# Side-chain preferences of a minibinder against a DUF2383 domain-containing protein

The binder covers a mostly helical surface of a DUF2383 domain-containing protein from Cytophagales, where a patch of leucines and valines is bordered by charged and polar side chains. All structures and binding outcomes described here come from computation, not measurement.

Target sequence: MNVKETRGEVLDQLNKLLTSAHDAEKGYQEAAENVKDAELKSLFLAQSRERAEFGQELDREIRALGGDPEGGTSLASDLHRAWINIKSAVSGSTDKAVAEECQRGDAEALDEYRDVLEQTDIAASTRELLLRQKSKVESAHATMGRLALVV

Starting binder sequence: SEELEEELEELKRQAEITKKVIAEVEQDMEENAGTASESEVEQSEIFLKFLRKRLAQIEAMKAIVKAMLAAQ

Structure prediction before any mutation:
């Protein structure tokens, strides 16, 4: 594996994380709109803002490596959000469905962080950034799983 | 009635799950007290407030169902 091929793979994976950060930002914003409890709304909005910050950090990292950041959300995430909004409109058990969808999205993001972090040739500063972001996503994943148990 | 007894058992299960989750969050906050950011502490406190409010609601509903069973 040569340096150019490895850098291209790392840039592709970082852009995948950037898309996942945008997905999570929008997903947590929709979660806040679909629950009535003030504490849950506040929690979801805080997560949405944190994912927006992750996106900004990843954008800068991709540019620093000579790549071009991709904008927008994934089609899959857009369809999941549309589905949960329809389900929330017809179901009385919105909080659990919202928590489970957020948990699912964060689990997918964690797999993506793991894949990038398994690369042996990423810069130490990039690795430190991704470990910090992954740790916060792990905390959110645990919180959403706990929330789904109690609602 | 059988329906009230089933409801009480479900409320008991929900109370125990909620208590366990509260304890887990409290332990995580204690373990991370030296390293957690202000934002992380705030989010944990908001979640605990939600959980404690929910537990109080469940306990109130349990008390009501127990009273209804006693009146039979």
């Amino acid at each position: 594996m040569n340096v150019k091929e490895t850098r291209g793979e790392v840039l592709d994976q970082l852009n995948k994380l950037l898309t996942s950060a945008h997905d999570a930002e929008k997903g947590y914003q929709e979660a806040a709109e679909n629950v009535k409890d003030a504490e849950l709304k506040s929690l979801f909005l805080a997560q949405s803002r944190e994912r927006a910050e992750f996106g900004q950090e990843l954008d800068r990292e991709i540019r620093a490596l000579g790549g071009d950041p991709e904008g927008g959300t994934s089609l899959a995430s857009d369809l999941h959000r549309a589905w949960i909004n329809i389900k929330s409109a017809v179901s009385g058990s919105t909080d659990k469905a919202v928590a489970e969808e957020c948990q699912r999205g964060d689990a997918e993001a964690l797999d993506e962080y793991r894949d990038v972090l398994e690369q042996t040739d990423i810069a130490a500063s990039t690795r430190e950034l991704l470990l910090r972001q992954k740790s916060k996503v792990e905390s959110a994943h645990a919180t959403m799983g706990r929330l789904a148990l109690v609602v | 009635s059988e329906e009230l007894e089933e409801e009480l058992e479900e409320l008991k299960r929900q109370a125990e799950i909620t208590k366990k989750v509260i304890a887990e969050v409290e332990q995580d906050m204690e373990e991370n007290a030296g390293t957690a950011s202000e934002s992380e502490v705030e989010q944990s406190e908001i979640f605990l407030k939600f959980l404690r409010k929910r537990l109080a609601q469940i306990e109130a509903m349990k008390a009501i169902v127990k009273a209804m069973l006693a009146a039979q």

The 72-residue binder has two helices joined by a loop. Helix 1 lies against target Arg146, Leu149 and Val150. Helix 2 runs across target Leu40, Leu43 and Leu147 and reaches the acidic pair Asp37 and Glu39. Each candidate is made from, and compared with, the best design so far, called the template.

## The hydrophobic patch and its borders

Candidate 1 carries E24K and F50D and is predicted to bind far more weakly. In the template, binder Glu24 forms a salt bridge with target Arg146, and binder Phe50 sits against target Asp37, Leu40, Leu147 and Val151. The candidate has no reliable modelled placement. Lysine may repel the arginine, and aspartate would be costly to bury among nonpolar side chains.

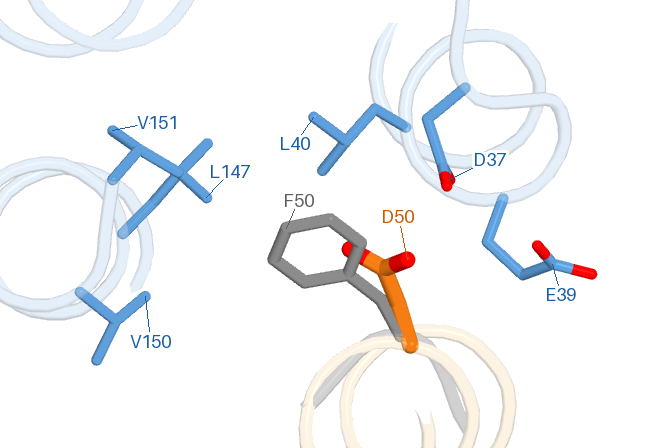
F50D overlaid on the template's pose near target Leu40, Leu147 and Val151, with the old side chain gray, the new one orange and target residues blue. These views use one predicted model apiece and draw its polar contacts as dashes; the text goes by what most predictions agree on, which may be fewer bonds.

Candidate 2, with D28S, F50Y and L51Y, ranks far worse. Binder Asp28 ordinarily pairs with target Arg146, and binder Leu51 rests on target Val150. The new complex is too uncertain to interpret, but serine cannot keep the charge pair, and two adjacent tyrosines may crowd the patch.

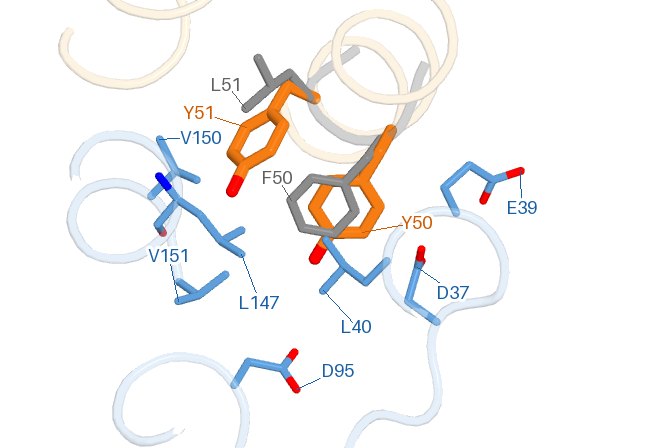
F50Y and L51Y overlaid on the template's pose, beside target Leu40, Leu147, Val150 and Val151.

With F50L and L51F in candidate 3, computed binding goes down sharply. The mutations swap two neighbouring side chains, and no dependable bound arrangement emerges. Since the composition is unchanged, the position of the aromatic ring seems to matter beyond overall hydrophobicity.

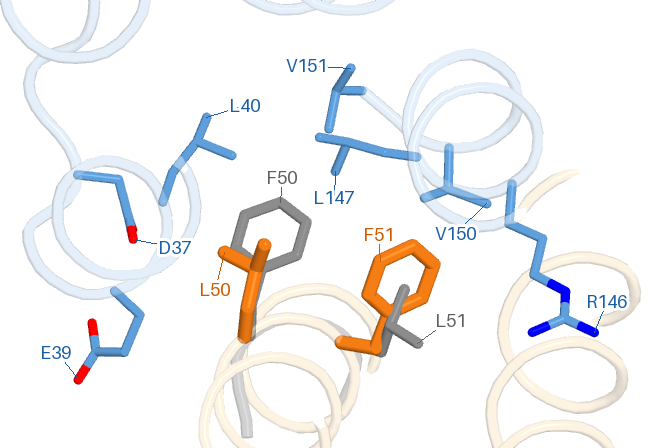
F50L and L51F with target Leu40, Arg146, Leu147 and Val150.

Candidate 4 combines D28N, K49Q and L51N, and predicted binding is much weaker. Binder Asn28 loses the salt bridge to target Arg146, and binder Gln49 only grazes target Glu39, the lysine's former partner. Binder Asn51 hardly reaches target Val150. Charge pairing and nonpolar packing decline together, so their costs cannot be separated.

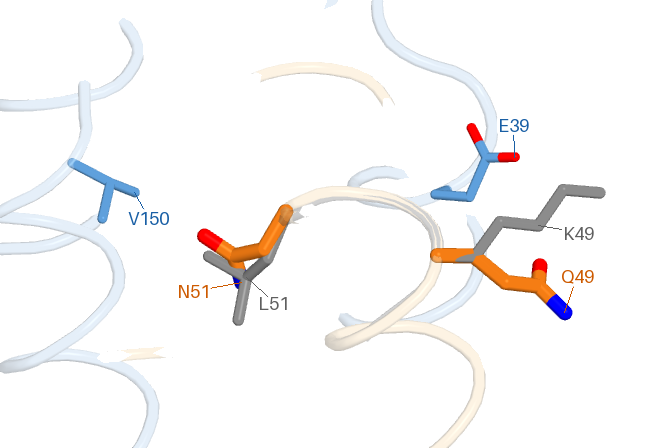
K49Q and L51N with target Glu39 and Val150.

The set Q43Y, I46G and F47V in candidate 5 is predicted to be very harmful. In the template, binder Gln43 hydrogen-bonds to target Gln47, binder Ile46 covers target Glu39 and Ser42, and binder Phe47 lies among target Leu43, Thr143, Arg146 and Leu147. The candidate cannot be placed with confidence. Valine probably underfills the ring's site, while glycine removes a side chain and may loosen the helix.

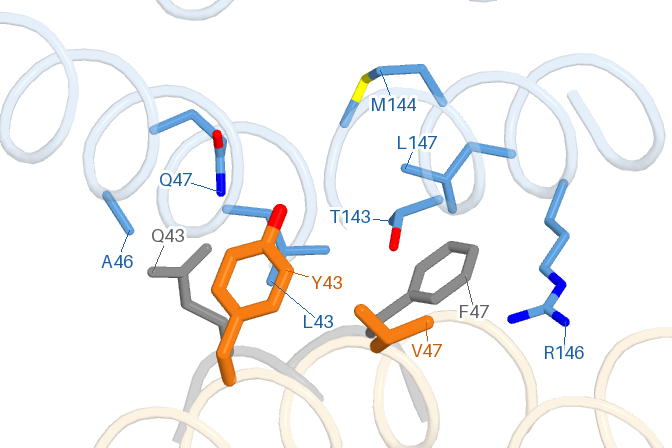
Q43Y and F47V with target Leu43, Gln47, Thr143 and Leu147.

Candidate 6 introduces Q14S, F50Y and L51A and ranks far worse. Binder position 14 makes no lasting contact in either form. Tyr50 keeps the phenylalanine's neighbours and adds target Glu39 and Val150, whereas binder Ala51 loses touch with the target. New packing by binder Thr18, Val25 and Ile46 does not compensate. A poorly accommodated hydroxyl or the missing leucine could be responsible.

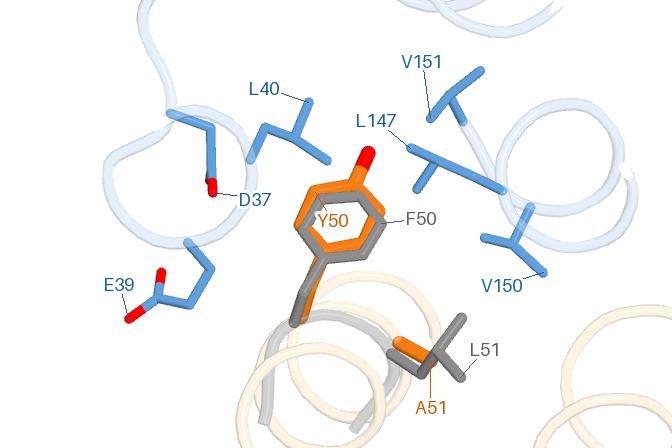
F50Y and L51A with target Glu39, Leu40, Leu147 and Val150.

## The loop and the length of helix 2

Candidate 7 carries S37D and R54H and is predicted to bind more tightly. In the binder's loop, Ser37 has no steady partner, but Asp37 forms a salt bridge with target Lys136. Binder His54, like the arginine, lies against target Val150 and hydrogen-bonds to its backbone. The added charge pair is a plausible explanation, although neither mutation is tested alone. Both pass into the new template.

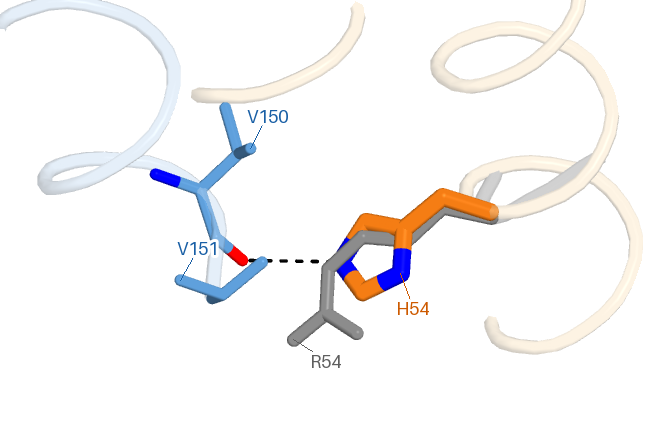
R54H with target Val150 and Val151.

In candidate 8, E40D, K49R and H54R leave computed binding about the same. Binder Glu40 only brushes target Lys136, whereas Asp40 forms a salt bridge with it but also approaches the like charge of target Glu50. Binder Arg49 and Arg54 preserve their predecessors' contacts. Elsewhere, binder Ile46 gains target Leu43 and binder Lys53 loses its bridge to target Glu39. These changes may cancel, and the template is retained.

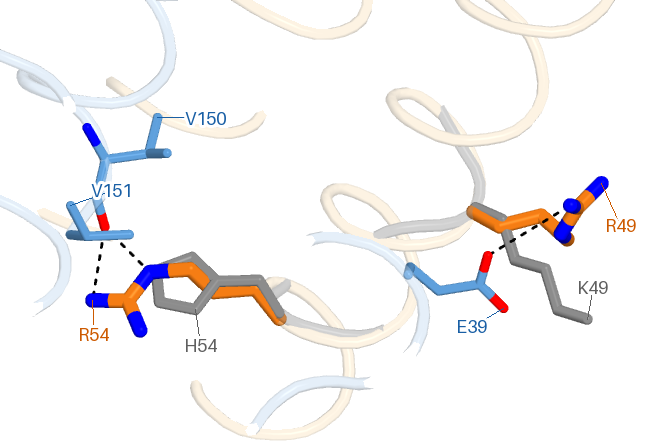
H54R and K49R with target Glu39, Val150 and Val151.

Candidate 9 pairs E40I with F50M, a combination predicted to be harmless but no improvement. Binder Met50 contacts target Glu39 and Leu40, giving up the ring's reach to Asp37, Leu147 and Val151. Meanwhile, binder Ile40 settles against target Lys136 and Ser139, and binder Ser39 hydrogen-bonds to target Glu50. Flexible methionine may be a tolerable substitute, or the gains near the loop may mask its cost. Neither mutation is kept.

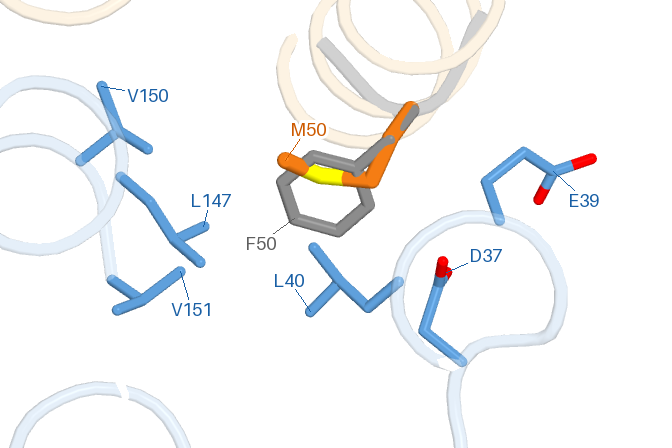
F50M with target Glu39, Leu40, Leu147 and Val151.

With D37G and F47Y, candidate 10 is predicted to bind much more weakly. Glycine removes the loop's salt bridge to target Lys136. Binder Tyr47 stays among target Leu43, Thr143 and Leu147 and hydrogen-bonds to the backbone of the latter two, but no longer lies against Arg146. Those bonds may not repay the burial of a hydroxyl, though the loop mutation could also account for the decline.

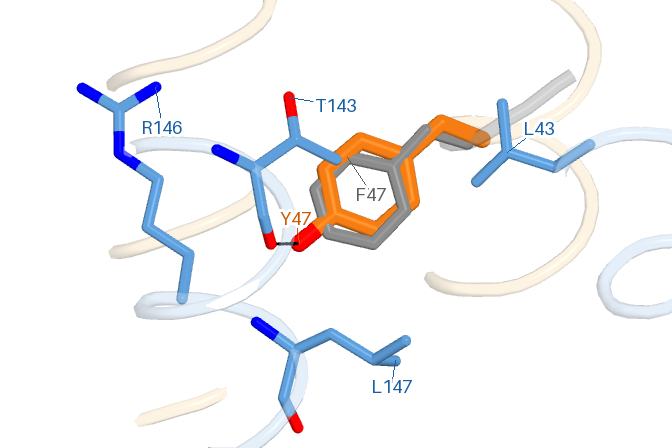
F47Y with target Leu43, Thr143, Arg146 and Leu147.

Candidate 11 contains S39Y and F50I, and computed binding goes down steeply. Binder Tyr39 engages target Ala46 and Glu50, where serine only skims the glutamate. Binder Ile50 meets target Glu39, Leu40 and Leu43 but leaves Leu147 and Val151. Binder Gln43 also loses its hydrogen bond to target Gln47, and binder Phe47 loses target Leu43, suggesting that helix 2 sits less favorably.

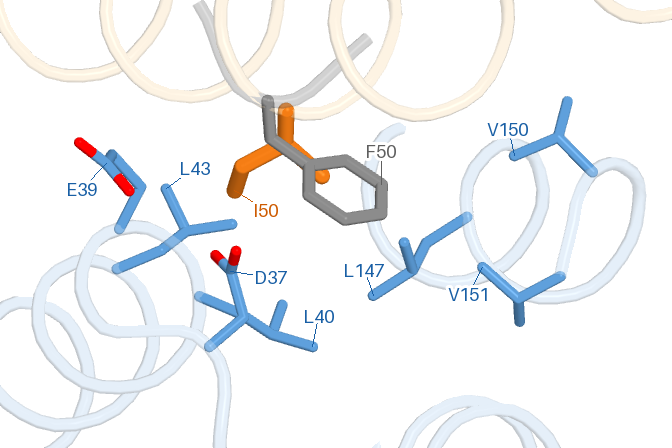
F50I with target Glu39, Leu40, Leu43 and Leu147.

Candidate 12, bearing D28W, E40Q and H54I, ranks far worse. Binder Trp28 finds no stable contact to replace the salt bridge with target Arg146, and binder Gln40 trades a marginal contact with target Lys136 for one with Ser139. Binder Ile54 scarcely meets target Val150, and its side chain cannot hydrogen-bond to the backbone there. The loss of polar anchors is a likely cause.

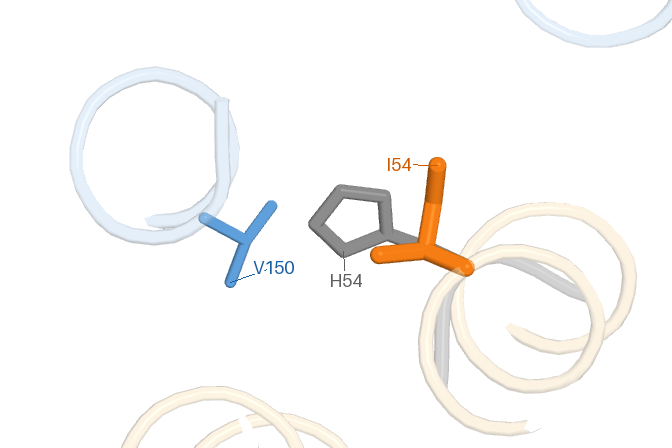
H54I with target Val150.

## Helix 1 and the adjoining face of helix 2

For candidate 13, with I17L and V21Y, predicted binding is weaker. Binder Leu17 keeps target Leu149 and adds Val150, while binder Tyr21 keeps target Arg146 and Val150 and adds Leu149. However, binder Leu51 loses its own contact with target Val150. Extra bulk on helix 1 may displace packing that helix 2 already supplies.

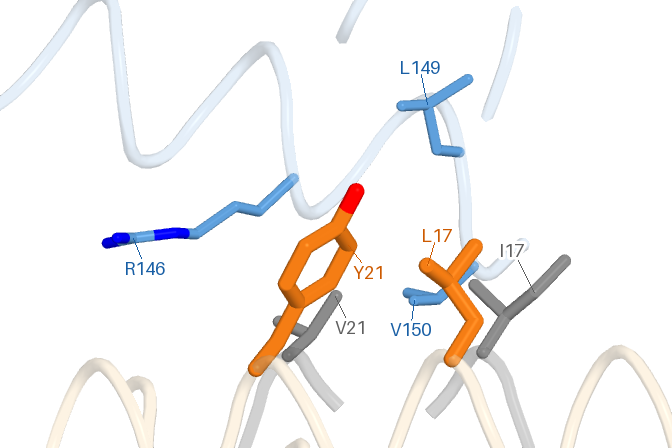
V21Y and I17L with target Arg146, Leu149 and Val150.

Candidate 14 brings together E40Q, F47N and F50E, which are predicted to be very harmful. Binder Glu40 is peripheral, but the two phenylalanines cover target Leu40, Leu43 and Leu147. No trustworthy complex is obtained, consistent with an amide and a carboxylate being poor partners for a leucine-rich surface.

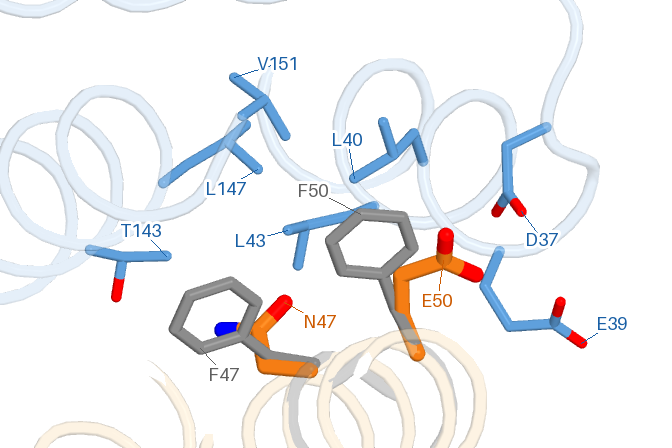
F50E and F47N overlaid on the template's pose, near target Leu40, Leu43 and Leu147.

Candidate 15 carries E24Q, K49R and I64T, and computed binding goes up. Binder Gln24 replaces the salt bridge to target Arg146 with a hydrogen bond. Binder Arg49 maintains packing and charge pairing with target Glu39, while binder Lys53 loses its bridge to that residue. Binder position 64 has no steady target contact before or after. The contacts do not explain the gain. All three mutations enter the template.

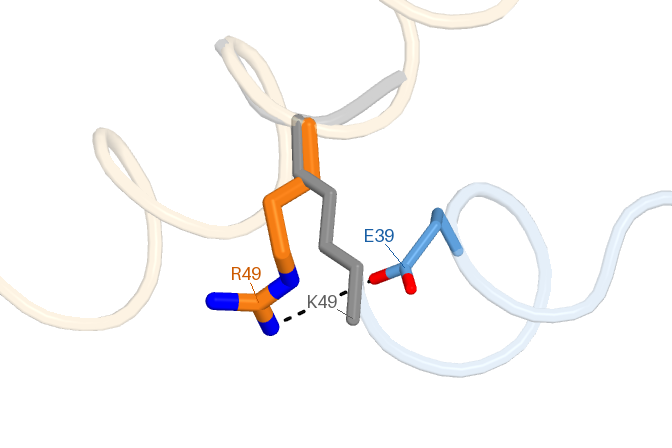
K49R with target Glu39.

Candidate 16, with D37S, Q43N and F50L, is predicted to bind far more weakly. Binder Ser37 cannot sustain the salt bridge to target Lys136. Binder Asn43, one methylene shorter than glutamine, loses the hydrogen bond to target Gln47 and only skims Leu43 and Ala46. Binder Leu50 keeps target Glu39 and Leu40 but not Asp37, Leu147 or Val151. Any of these losses may contribute.

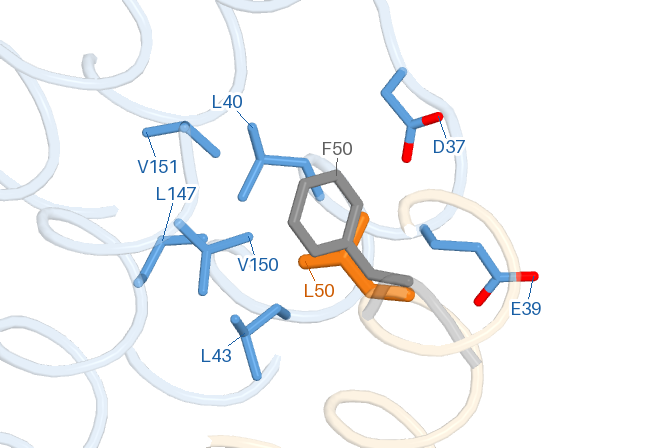
F50L with target Glu39, Leu40, Leu147 and Val151.

With Q43H and F50L, candidate 17 ranks far worse. Binder His43 preserves the hydrogen bond to target Gln47 and packing with Ala46, exchanging Leu43 for Glu50. Binder Leu50 again reaches only target Glu39 and Leu40, and binder Ile46 loses target Glu39. A new hydrogen bond from binder Ser39 to target Lys136 does not make up the difference. The recurring decline with F50L suggests that leucine spans the patch poorly, although it is never tested alone.

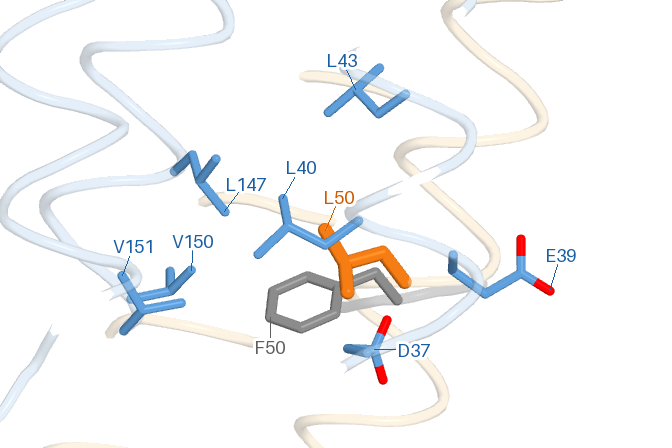
F50L with target Asp37, Glu39, Leu40 and Leu147.

Candidate 18 introduces I17A and A56P, and predicted binding is essentially unchanged. Binder Ala17 retains little of the isoleucine's packing against target Leu149. In possible compensation, binder Thr18 meets target Val150, and binder Arg13 hydrogen-bonds to the backbone of target Leu149, albeit near the like charge of target Lys96. Binder position 56 stays out of contact, and the proline shows no net cost despite its tendency to disrupt helices. The template stands.

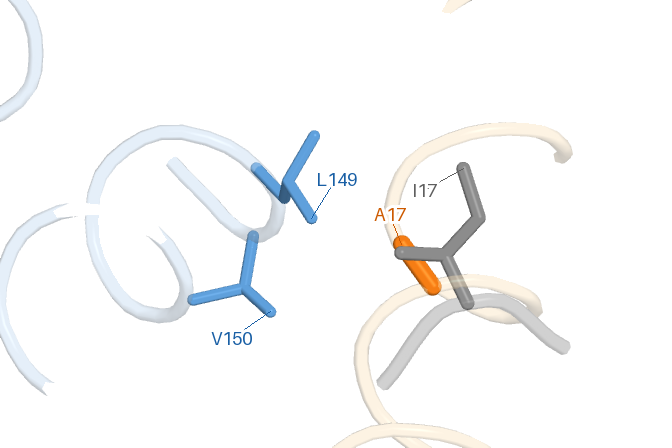
I17A with target Leu149 and Val150.

Candidate 19 combines Q24E and E40S and ranks about the same. Binder Glu24 restores the salt bridge to target Arg146 in place of a hydrogen bond, and binder Ser40, like the glutamate, only grazes target Lys136. Either kind of polar contact at position 24 therefore appears acceptable. Neither mutation is carried forward.

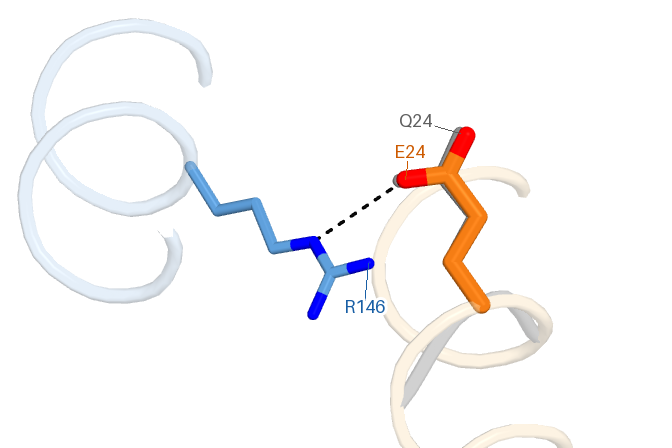
Q24E with target Arg146.

## The interface as a whole

The best design is candidate 15, which ranks far better than the starting binder. It carries S37D and R54H from candidate 7, together with E24Q, K49R and I64T.

Final binder sequence: SEELEEELEELKRQAEITKKVIAQVEQDMEENAGTADESEVEQSEIFLRFLRKHLAQIEAMKATVKAMLAAQ

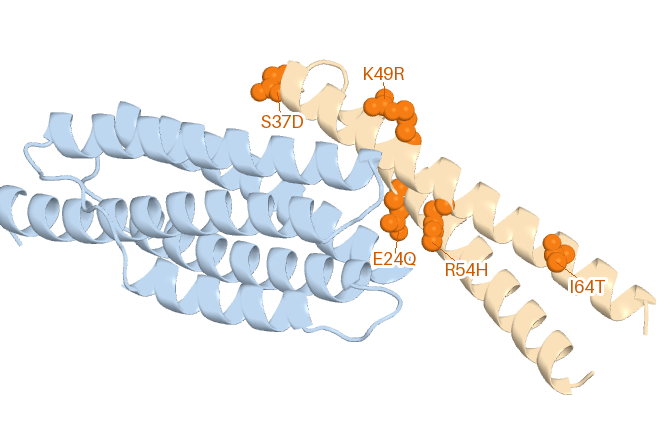
The final complex, with the target pale blue, the binder pale orange and the side chains that differ from the start shown as orange spheres.

Because every candidate has several mutations, preferences at single positions are inferences. The predictions favor a nonpolar centre with phenylalanines at binder positions 47 and 50, spanning target Leu40, Leu43, Leu147 and Val151. Binder Ile46, Leu51 and Val21 flank these rings with aliphatic packing. Methionine is the only replacement at position 50 seen without a predicted loss, and only alongside E40I.

Around this centre, the predictions favor complementary charges: aspartates at binder positions 28 and 37 for target Arg146 and Lys136, and basic side chains at binder positions 49 and 53 for target Glu39 and Asp37. Hydrogen bonds complete the rim, with binder Gln43 reaching target Gln47, histidine or arginine at binder position 54 meeting the backbone of target Val150, and glutamine or glutamate at binder position 24 facing target Arg146. Binder positions 17 and 40 appear more permissive.

On the binder, the predictions disfavor polar, charged or smaller branched replacements for the phenylalanines, extra bulk at position 21, replacement of Leu51, and removal of the aspartates that pair with the target's basic residues.